Researcher: An arginine on one of the target's strands, flanked by two more, marks this site on a single-stranded DNA-binding protein from Actinomycetota. The binder is an antibody Fv, numbered sequentially along each chain.

The target is: MSKLKTTAKPETTANLALLRGSIAGEQVSRDLPSGATVVQFDVSTTVIDGEKSKKVSVPVSWVDPPPSALAPIQAGLEVIVVGTVRRRFFRAGGSTQSRTEVVVDAVVPARRSKQVQALISDTAARVAGVV

The starting design is: VH: EVQLQESGPSLVKPSQTLSLTCSVTGDSDKGLARSWIRKFPGNKLEYMGYIHRKKKTKYHPSLKSRISITRDTSKNQYYLQLNSVTTEDTATYYCARNAGKYWGQGTSVTVSS VL: DIVLTQSPATLSVTPGDSVSLSCRASQSGDSYLHWYQQKSHESPRLLIKYDIMPASGIPSRFSGSGSGTDFTLSINSVETEDFGMYFCQQENEKTLTFGGGTKLEIK

The two are predicted to dock like this:
């Protein structure tokens, strides 16, 4: 439930992604001047498109992950990711390019059923607050 | 919880060297970079530079000729040295870590004759 | 370097008003934008990280939006404790810079 509102009606927005899939390929890390580490990896998901299924790779960035949460993240691991959709902008070949990614709020291994259920419940509550 | 505290002189004369210490408590050395930021009169913030835990440094270009940031892992401290100060270096100096999650309380330094 | 321009320089409001503070970057880059609040005689407090994500423990009335070069901090229904300075800050692998700040003051 949202906080008590004033007479002015606030704007309500949402930016939320939930993914279930497998960690694909190698993760890459880089450091920021603030001391944060950015860990990047893909999550391979399966999408049903008519009579066919397709694998769709979603880029994911995890900024300053706790070491204990990062430790189990390896290629092939099935995970649930909750996060925020963001566009990265960067320069390549003298022009500005962009790519869409999910910035992690939480990542849990799919086999950890209590943690998964807690994450789904928290995410559902957040979504309900927007509606 | 990580705590940061700046210490050093509050008054420095022009042409002298400003030396400040950041003491860190409450957590082991988890961040990669240890930074110094200053706030001038008029609320302008300037990122001065950092030292990486592997001792690489990077400094604001305008300060490069006169700034040094060093660390002592055994004391869990890191240091700012700013040479040849002028009255334009009068500011509140902060140390910071962990992507701006932790800031010291700040120490006010006046450069005056 | 990326220059961040904040506007307006000063914003005078009555508690209960909703406001938007602007931060414009001189160029796009592979960087993250953060927002800080700083009240008199206090250290900066992180409000919004990675363009739009609230920091832990930050009231829901604070939100970030934007991407690329144009970013906004929104405060829905300003409270008396919200008055003070607001700074945007960006970082990428190479640089970390701050905007000039916006002062939020009581009308």
């Amino acid at each position: 439930m949202s906080k008590l509102k004033t007479t002015a009606k606030p704007e309500t927005t949402a930016n939320l992604a939930l993914l279930r899939g497998s960690i694909a390929g190698e993760q890459v890390s880089r450091d920021l001047p603030s001391g944060a580490t950015v860990v990047q990896f893909d999550v391979s998901t399966t999408v049903i498109d008519g009579e066919k299924s397709k694998k769709v790779s979603v880029p994911v960035s995890w900024v300053d992950p706790p070491p204990s949460a990062l430790a189990p993240i390896q290629a092939g691991l099935e995970v649930i990711v909750v996060g925020t959709v963001r566009r990265r902008f960067f320069r390549a070949g003298g022009s500005t390019q962009s790519r869409t990614e999910v910035v992690v709020d939480a990542v849990v291994p799919a086999r950890r059923s209590k943690q998964v259920q807690a994450l789904i419940s928290d995410t559902a509550a957040r979504v309900a607050g927007v509606v | 919880e990580v705590q940061l505290q700046e210490s050093g002189p509050s008054l420095v004369k022009p042409s002298q060297t400003l030396s400040l210490t950041c003491s860190v408590t409450g957590d082991s050395d988890k961040g990669l970079a240890r930074s110094w930021i200053r706030k001038f009169p008029g609320n302008k913030l300037e990122y001065m530079g950092y030292i990486h835990r592997k001792k690489k440094t990077k400094y604001h270009p305008s300060l490069k000729s006169r700034i040094s940031i060093t660390r002592d892992t055994s004391k869990n401290q890191y240091y700012l040295q700013l040479n040849s100060v002028t009255t334009e270096d009068t500011a509140t100096y902060y140390c910071a870590r962990n992507a701006g999650k932790y800031w010291g309380q700040g120490t006010s330094v006046t450069v005056s004759s | 370097d990326i220059v961040l321009t904040q506007s307006p320089a000063t914003l005078s409001v009555t508690p209960g008003d909703s406001v938007s503070l602007s931060c414009r970057a001189s160029q796009s880059g592979d960087s993250y934008l953060h927002w800080y609040q700083q009240k008199s005689h206090e250290s900066p407090r992180l409000l919004i990280k990675y363009d739009i994500m609230p920091a832990s423990g930050i009231p829901s009335r604070f939100s970030g939006s934007g991407s690329g070069t144009d970013f906004t901090l929104s405060i829905n229904s300003v409270e008396t404790e919200d008055f003070g300075m607001y700074f945007c800050q960006q970082e990428n692998e190479k640089t970390l810079t701050f905007g000039g700040g916006t002062k939020l003051e009581i009308k």

How do they meet?

Modeller: The light chain lies against the strands bearing the target's Arg86, Arg88 and Val63, and both chains touch the target's Pro33–Ser34 loop. Every structure and binding effect here is predicted rather than measured.

Researcher: The first round pairs light S31P with light D51G. What happens?

Modeller: Predicted affinity decreases. Light Ser31's backbone hydrogen bond to the target's Arg86 disappears, as does light Asp51's salt bridge to it. The pose shifts, adding heavy-chain contacts but detaching light Asp30 from the target's Phe89 backbone and breaking its salt bridge with Arg88. Rigid proline or flexible glycine could each unsettle these loops.

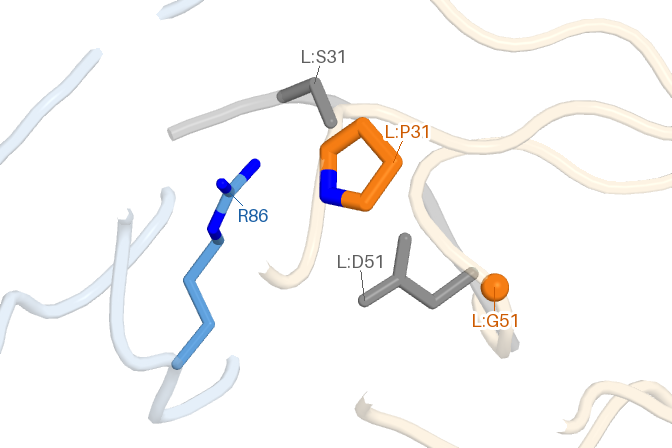
Light S31P and D51G by the target's Arg86, with the old binder overlaid on the new pose, old side chains gray, new ones orange and target residues blue. The close-ups each come from a single predicted structure, whose polar contacts are dashed; the description keeps to bonds found in a majority of the models.

Researcher: And light Y32D with light D51M?

Modeller: That pair underperforms in silico. Light Tyr32 rests against the target's Leu32, Val38, Val63 and Arg86. Aspartate trades this for salt bridges to Arg86 and Arg88, methionine finds no lasting partner, and the pose moves. New charge pairs apparently cannot replace what is lost.

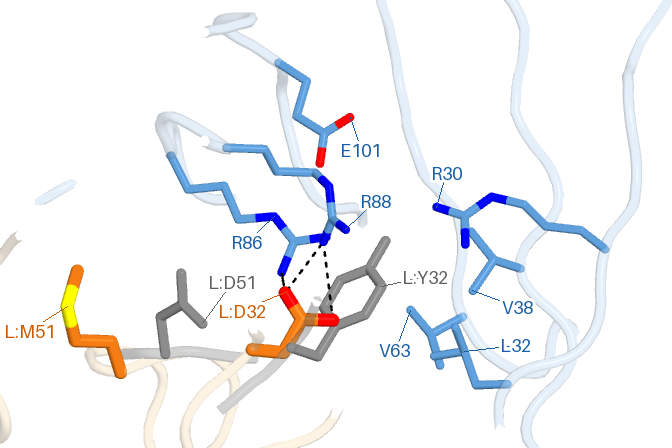
Light Y32D and D51M with the target's Leu32, Val38, Val63, Arg86 and Arg88.

Researcher: What about heavy K55G and K58R, in CDR-H2?

Modeller: Together they are expected to enhance affinity, and both enter the working design. Neither lysine holds the target steadily, nor does the glycine, but heavy Arg58 lies against the target's Pro33, perhaps helped by its flat guanidinium group. In the shifted pose, heavy Tyr47 hydrogen-bonds to the target's Ser34 backbone and heavy Tyr50 extends over Ser34 and Gly35. Those tyrosine contacts also appear in round one, so alone they guarantee nothing.

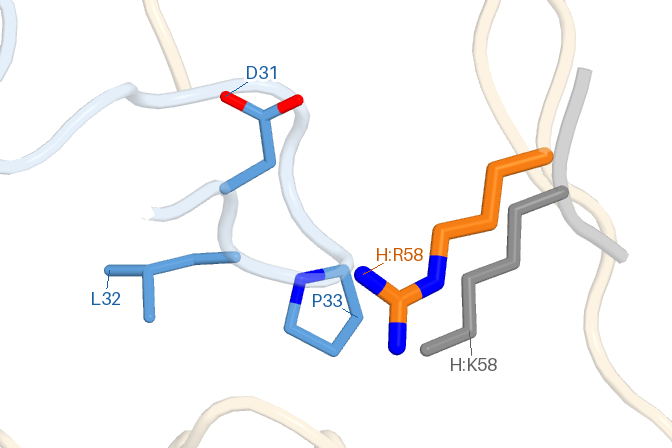
Heavy K58R near the target's Asp31, Leu32 and Pro33, with the old binder overlaid on the new pose.

Researcher: How do heavy A33V and light M53F fare?

Modeller: They underperform the working design in silico. Heavy position 33 still touches the target's Gly35, and light position 53 still meets its Thr84 and Val103. The contacts offer no explanation, though bulkier, stiffer side chains may fit less comfortably.

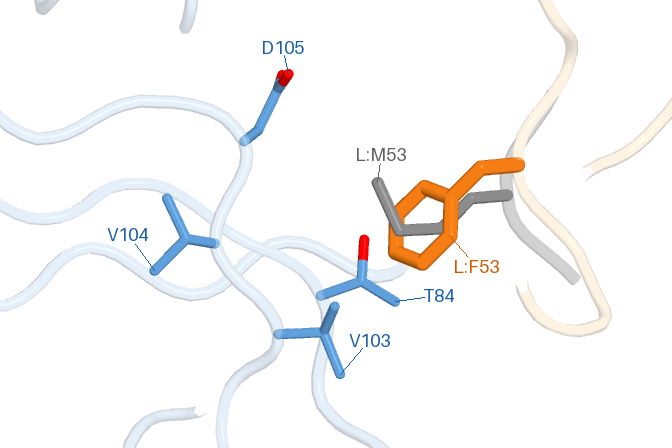
Light M53F beside the target's Thr84, Val103 and Asp105.

Researcher: Suppose heavy A33W comes with heavy R58I?

Modeller: Predicted affinity decreases sharply. Tryptophan reaches the target's Asp31 and hydrogen-bonds to the Gly35 backbone, but isoleucine lets go of Pro33. The pose shifts, heavy Tyr50 leaves the target's Ser34 and Gly35, and heavy Lys56 loses its salt bridge to Asp31. Crowding by the large ring and the missing arginine are both plausible causes.

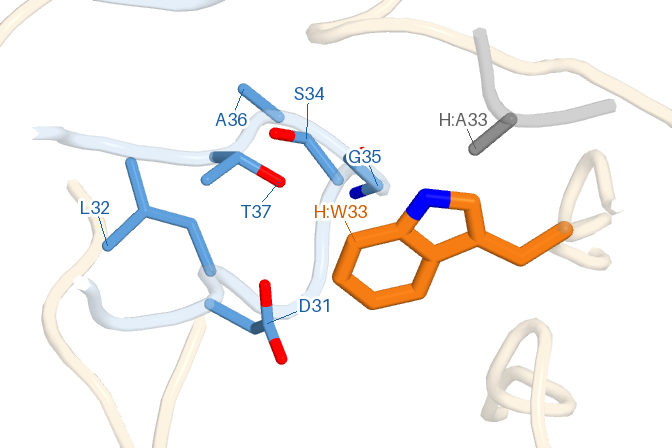
Heavy A33W with the target's Asp31, Ser34 and Gly35.

Researcher: What comes of heavy L32Y with heavy H52K?

Modeller: This version outperforms in silico and becomes the working design. Leucine only grazes the target's Asp64, whereas the broader tyrosine covers Asp64 and Pro66. Histidine has no steady partner, while lysine forms a salt bridge with the target's Asp31 and hydrogen bonds to Thr37 and the Gly35 backbone. Heavy Asn98 also gains a hydrogen bond to Asp64. Either swap could account for the gain.

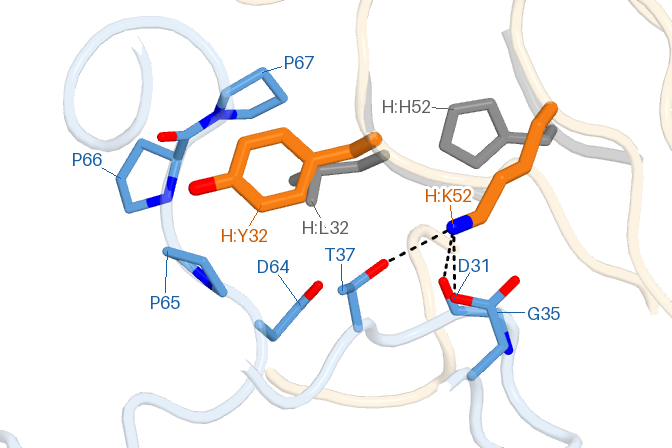
Heavy H52K and L32Y with the target's Asp31, Gly35, Thr37, Asp64 and Pro66.

Researcher: And heavy Y50F plus light D51Y?

Modeller: These are expected to reduce affinity. Phenylalanine keeps the contacts with the target's Pro33, Ser34 and Gly35, despite lacking the hydroxyl. Light Tyr51 touches the target's Arg86 without a salt bridge, and heavy Asn98 loses its bond to Asp64. The lost hydroxyl, lost charge or added bulk might each matter.

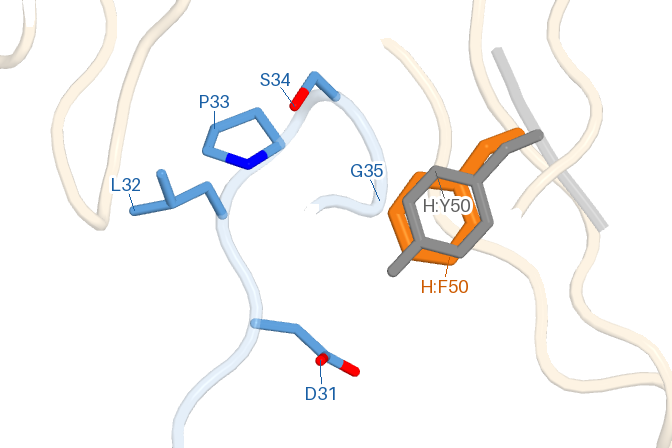
Heavy Y50F beside the target's Pro33, Ser34 and Gly35.

Researcher: Where do light Y50M and light L96R leave things?

Modeller: Predicted affinity is about unchanged, so the working design stands. Methionine covers the target's Val63 and Val103 as tyrosine does, and arginine takes over leucine's contacts with Pro33 and Ser34, although heavy Tyr47 loses Ser34. Both positions seem tolerant of another long side chain.

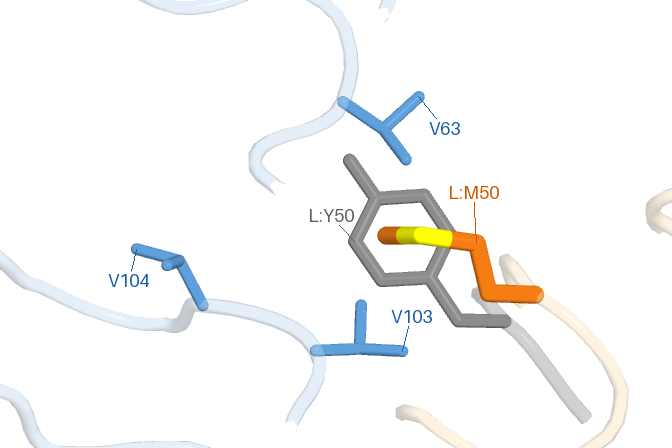
Light Y50M against the target's Val63 and Val103.

Researcher: Next is heavy A33P with light S31A. What is the result?

Modeller: In silico, the pair underperforms. Proline still touches the target's Gly35, and alanine keeps the bond to Arg86, which uses the binder's backbone. Heavy Lys52 does lose its hold on Gly35. Proline may distort the neighbourhood, but the serine swap cannot be cleared.

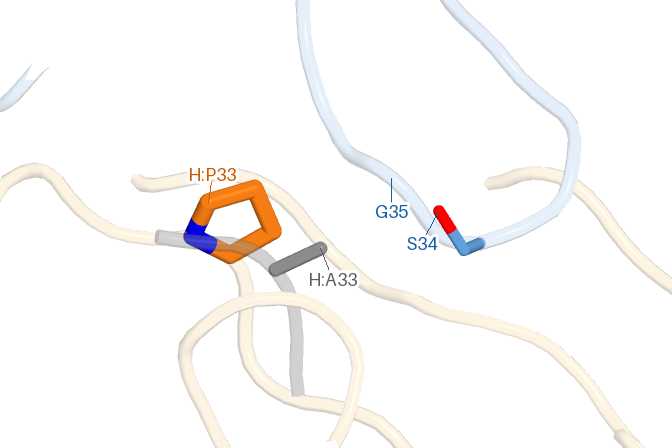
Heavy A33P next to the target's Ser34 and Gly35.

Researcher: What do light Y32F and light D51N do?

Modeller: They are expected to leave affinity much the same, and neither is kept from this round. Phenylalanine preserves the contacts with the target's Leu32, Val38, Val63 and Arg86, suggesting the ring matters more than the hydroxyl. Asparagine merely brushes Arg86. That salt bridge may be dispensable, or the other swap may offset its loss.

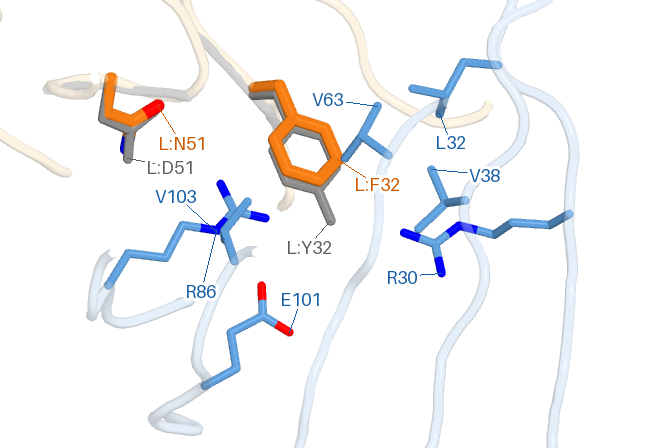
Light Y32F and D51N with the target's Leu32, Val38, Val63 and Arg86.

Researcher: And light Y32F alongside heavy K52N?

Modeller: Predicted affinity increases, and both swaps join the working design. Phenylalanine keeps the ring's contacts, this time with light Asp51 in place. Heavy Asn52 gives up all of lysine's bonds to the target's Asp31, Gly35 and Thr37, and heavy Asn98 loses Asp64, so contacts do not explain the gain. Perhaps phenylalanine suits the greasy patch better, or lysine's bonds barely repay the cost of shedding water.

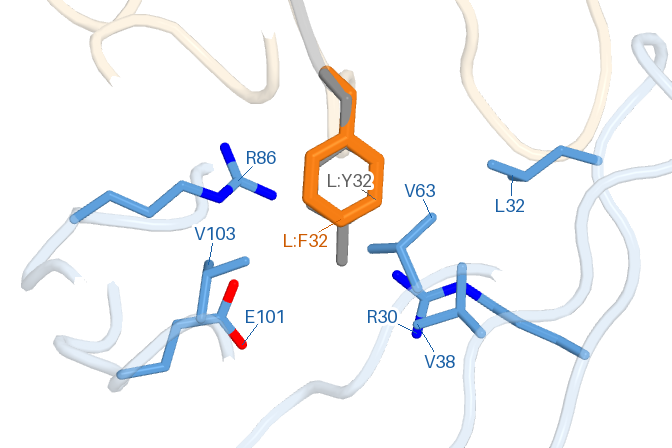
Light Y32F among the target's Leu32, Val38, Val63 and Arg86.

Researcher: How about heavy R58H with light F32G?

Modeller: That is expected to reduce affinity greatly. Histidine hardly reaches the target's Pro33, and glycine leaves Leu32, Val38 and Val63 uncovered. Light Ser31 and Asp51 lose their bonds to the target's Arg86, and light Asp30 its backbone bond to Phe89. The ring may brace that network, though the heavy swap could share the blame.

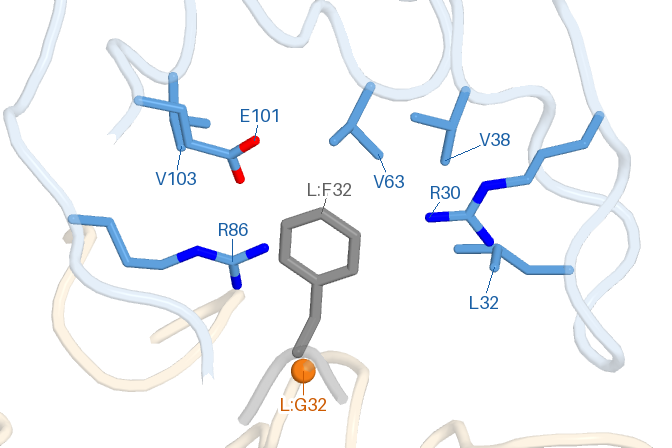
Light F32G with the target's Leu32, Val38, Val63 and Arg86.

Researcher: What follows from heavy R58W and light S28D?

Modeller: The design underperforms badly in silico. Beforehand, heavy Arg58 rests on the target's Pro33 and light Ser28 skims its Phe89 and Thr96. Afterwards the binder cannot be placed reliably, so any structural explanation would be a guess.

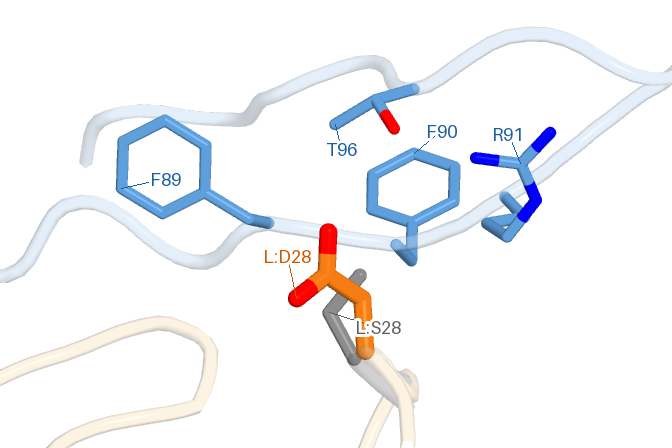
Light S28D with the target's Phe89, Phe90 and Thr96.

Researcher: And heavy R58K together with light K94P?

Modeller: Here predicted affinity decreases steeply. Lysine keeps the charge but loses the target's Pro33, hinting that arginine's shape counts. Proline drops light Lys94's faint touch on Pro33, and neighbouring light Glu93 loses its salt bridge to the target's Arg30, possibly because CDR-L3 bends differently. New contacts with the target's Phe89 and Phe90 do not compensate.

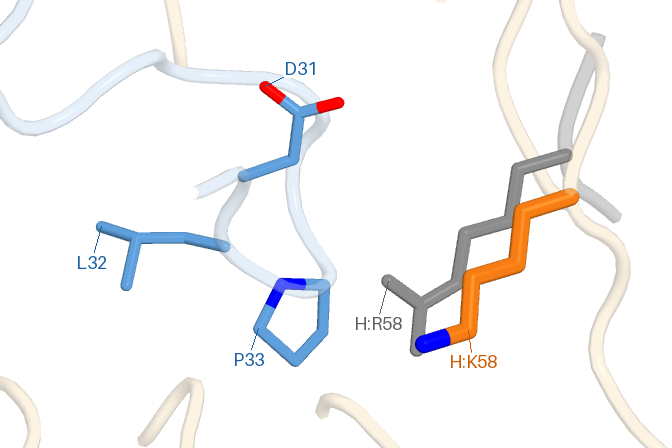
Heavy R58K near the target's Asp31, Leu32 and Pro33.

Researcher: What of heavy Y32L and light N92E?

Modeller: They are expected to reduce affinity. Leucine still meets the target's Asp64, and glutamate, like asparagine, only skirts its Leu32 and Pro33. The clearer change is that light Glu93 loses the target's Arg30. An adjacent negative charge may displace it, though the smaller heavy side chain could also contribute.

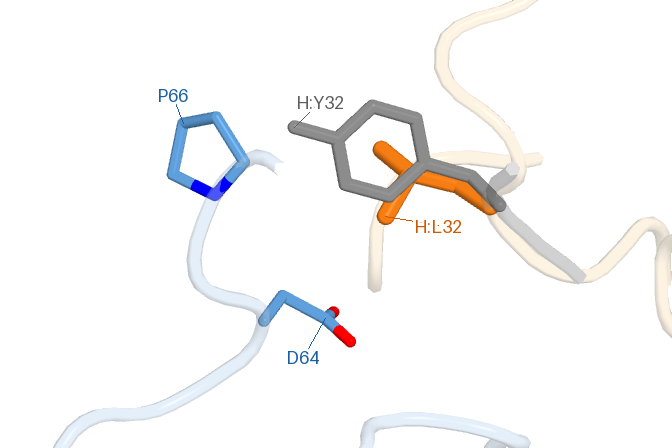
Heavy Y32L beside the target's Asp64 and Pro66.

Researcher: How does light S28R with light D30V compare?

Modeller: It underperforms in silico. Arginine, like serine, scarcely reaches the target's Phe89 and Thr96. Valine loses light Asp30's salt bridge to the target's Arg88 and its backbone bond to Phe89. Removing an acid and adding a base probably suits this arginine-rich strand poorly.

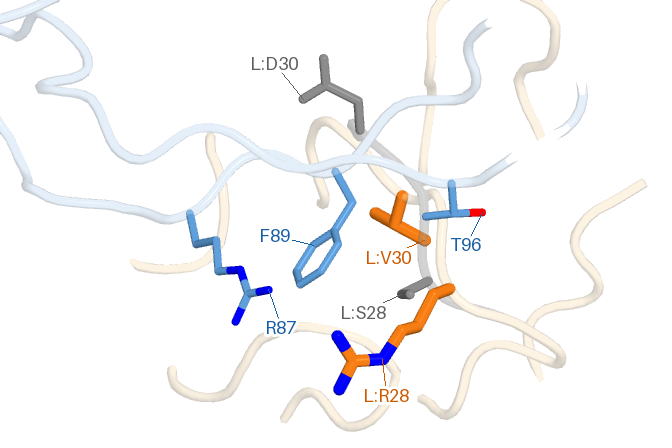
Light D30V and S28R with the target's Arg87, Phe89 and Thr96, the old binder overlaid on the new pose.

Researcher: Which design is best overall?

Modeller: The one from round eleven, which far outperforms the start in silico and has a confidently predicted interface. It carries heavy L32Y, H52N, K55G and K58R, plus light Y32F.

Its sequence is: VH: EVQLQESGPSLVKPSQTLSLTCSVTGDSDKGYARSWIRKFPGNKLEYMGYINRKGKTRYHPSLKSRISITRDTSKNQYYLQLNSVTTEDTATYYCARNAGKYWGQGTSVTVSS VL: DIVLTQSPATLSVTPGDSVSLSCRASQSGDSFLHWYQQKSHESPRLLIKYDIMPASGIPSRFSGSGSGTDFTLSINSVETEDFGMYFCQQENEKTLTFGGGTKLEIK

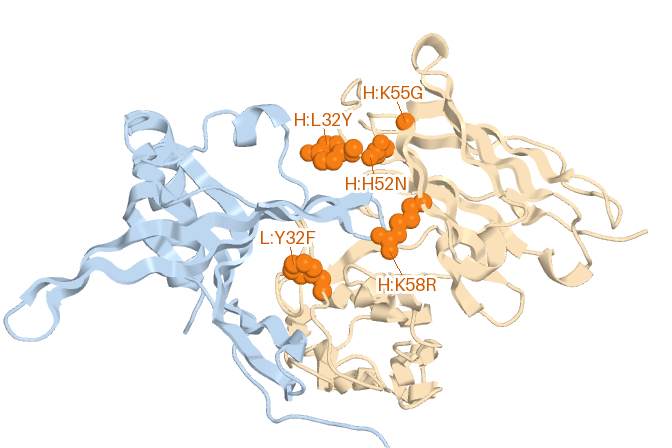
The whole final complex, target pale blue and binder pale orange, with side chains that differ from the start as orange spheres.

Researcher: So what does this target want from a binder?

Modeller: The predictions favor an aromatic ring at light 32, over the target's Leu32, Val38, Val63 and Arg86, with acids nearby: light Asp30 for Arg88, light Glu93 for Arg30 and, less certainly, light Asp51 for Arg86. Light 30 and 31 add backbone bonds to the target's Phe89 and Arg86, while tyrosine or methionine at light 50 covers its Val63 and Val103.

Around the target's Pro33 to Gly35, they favor heavy Arg58, heavy Tyr47 and Tyr50, a small alanine at heavy 33, and light Glu91 bonding to Ser34. Heavy Lys56 pairs with the target's Asp31, and heavy Tyr32 rests on its Asp64.

Since every round combines swaps, these individual preferences are inferences. The predictions disfavor replacing heavy Arg58, enlarging heavy Ala33, removing the light 32 ring, putting prolines into the contacting loops, and adding salt bridges at the expense of hydrophobic packing.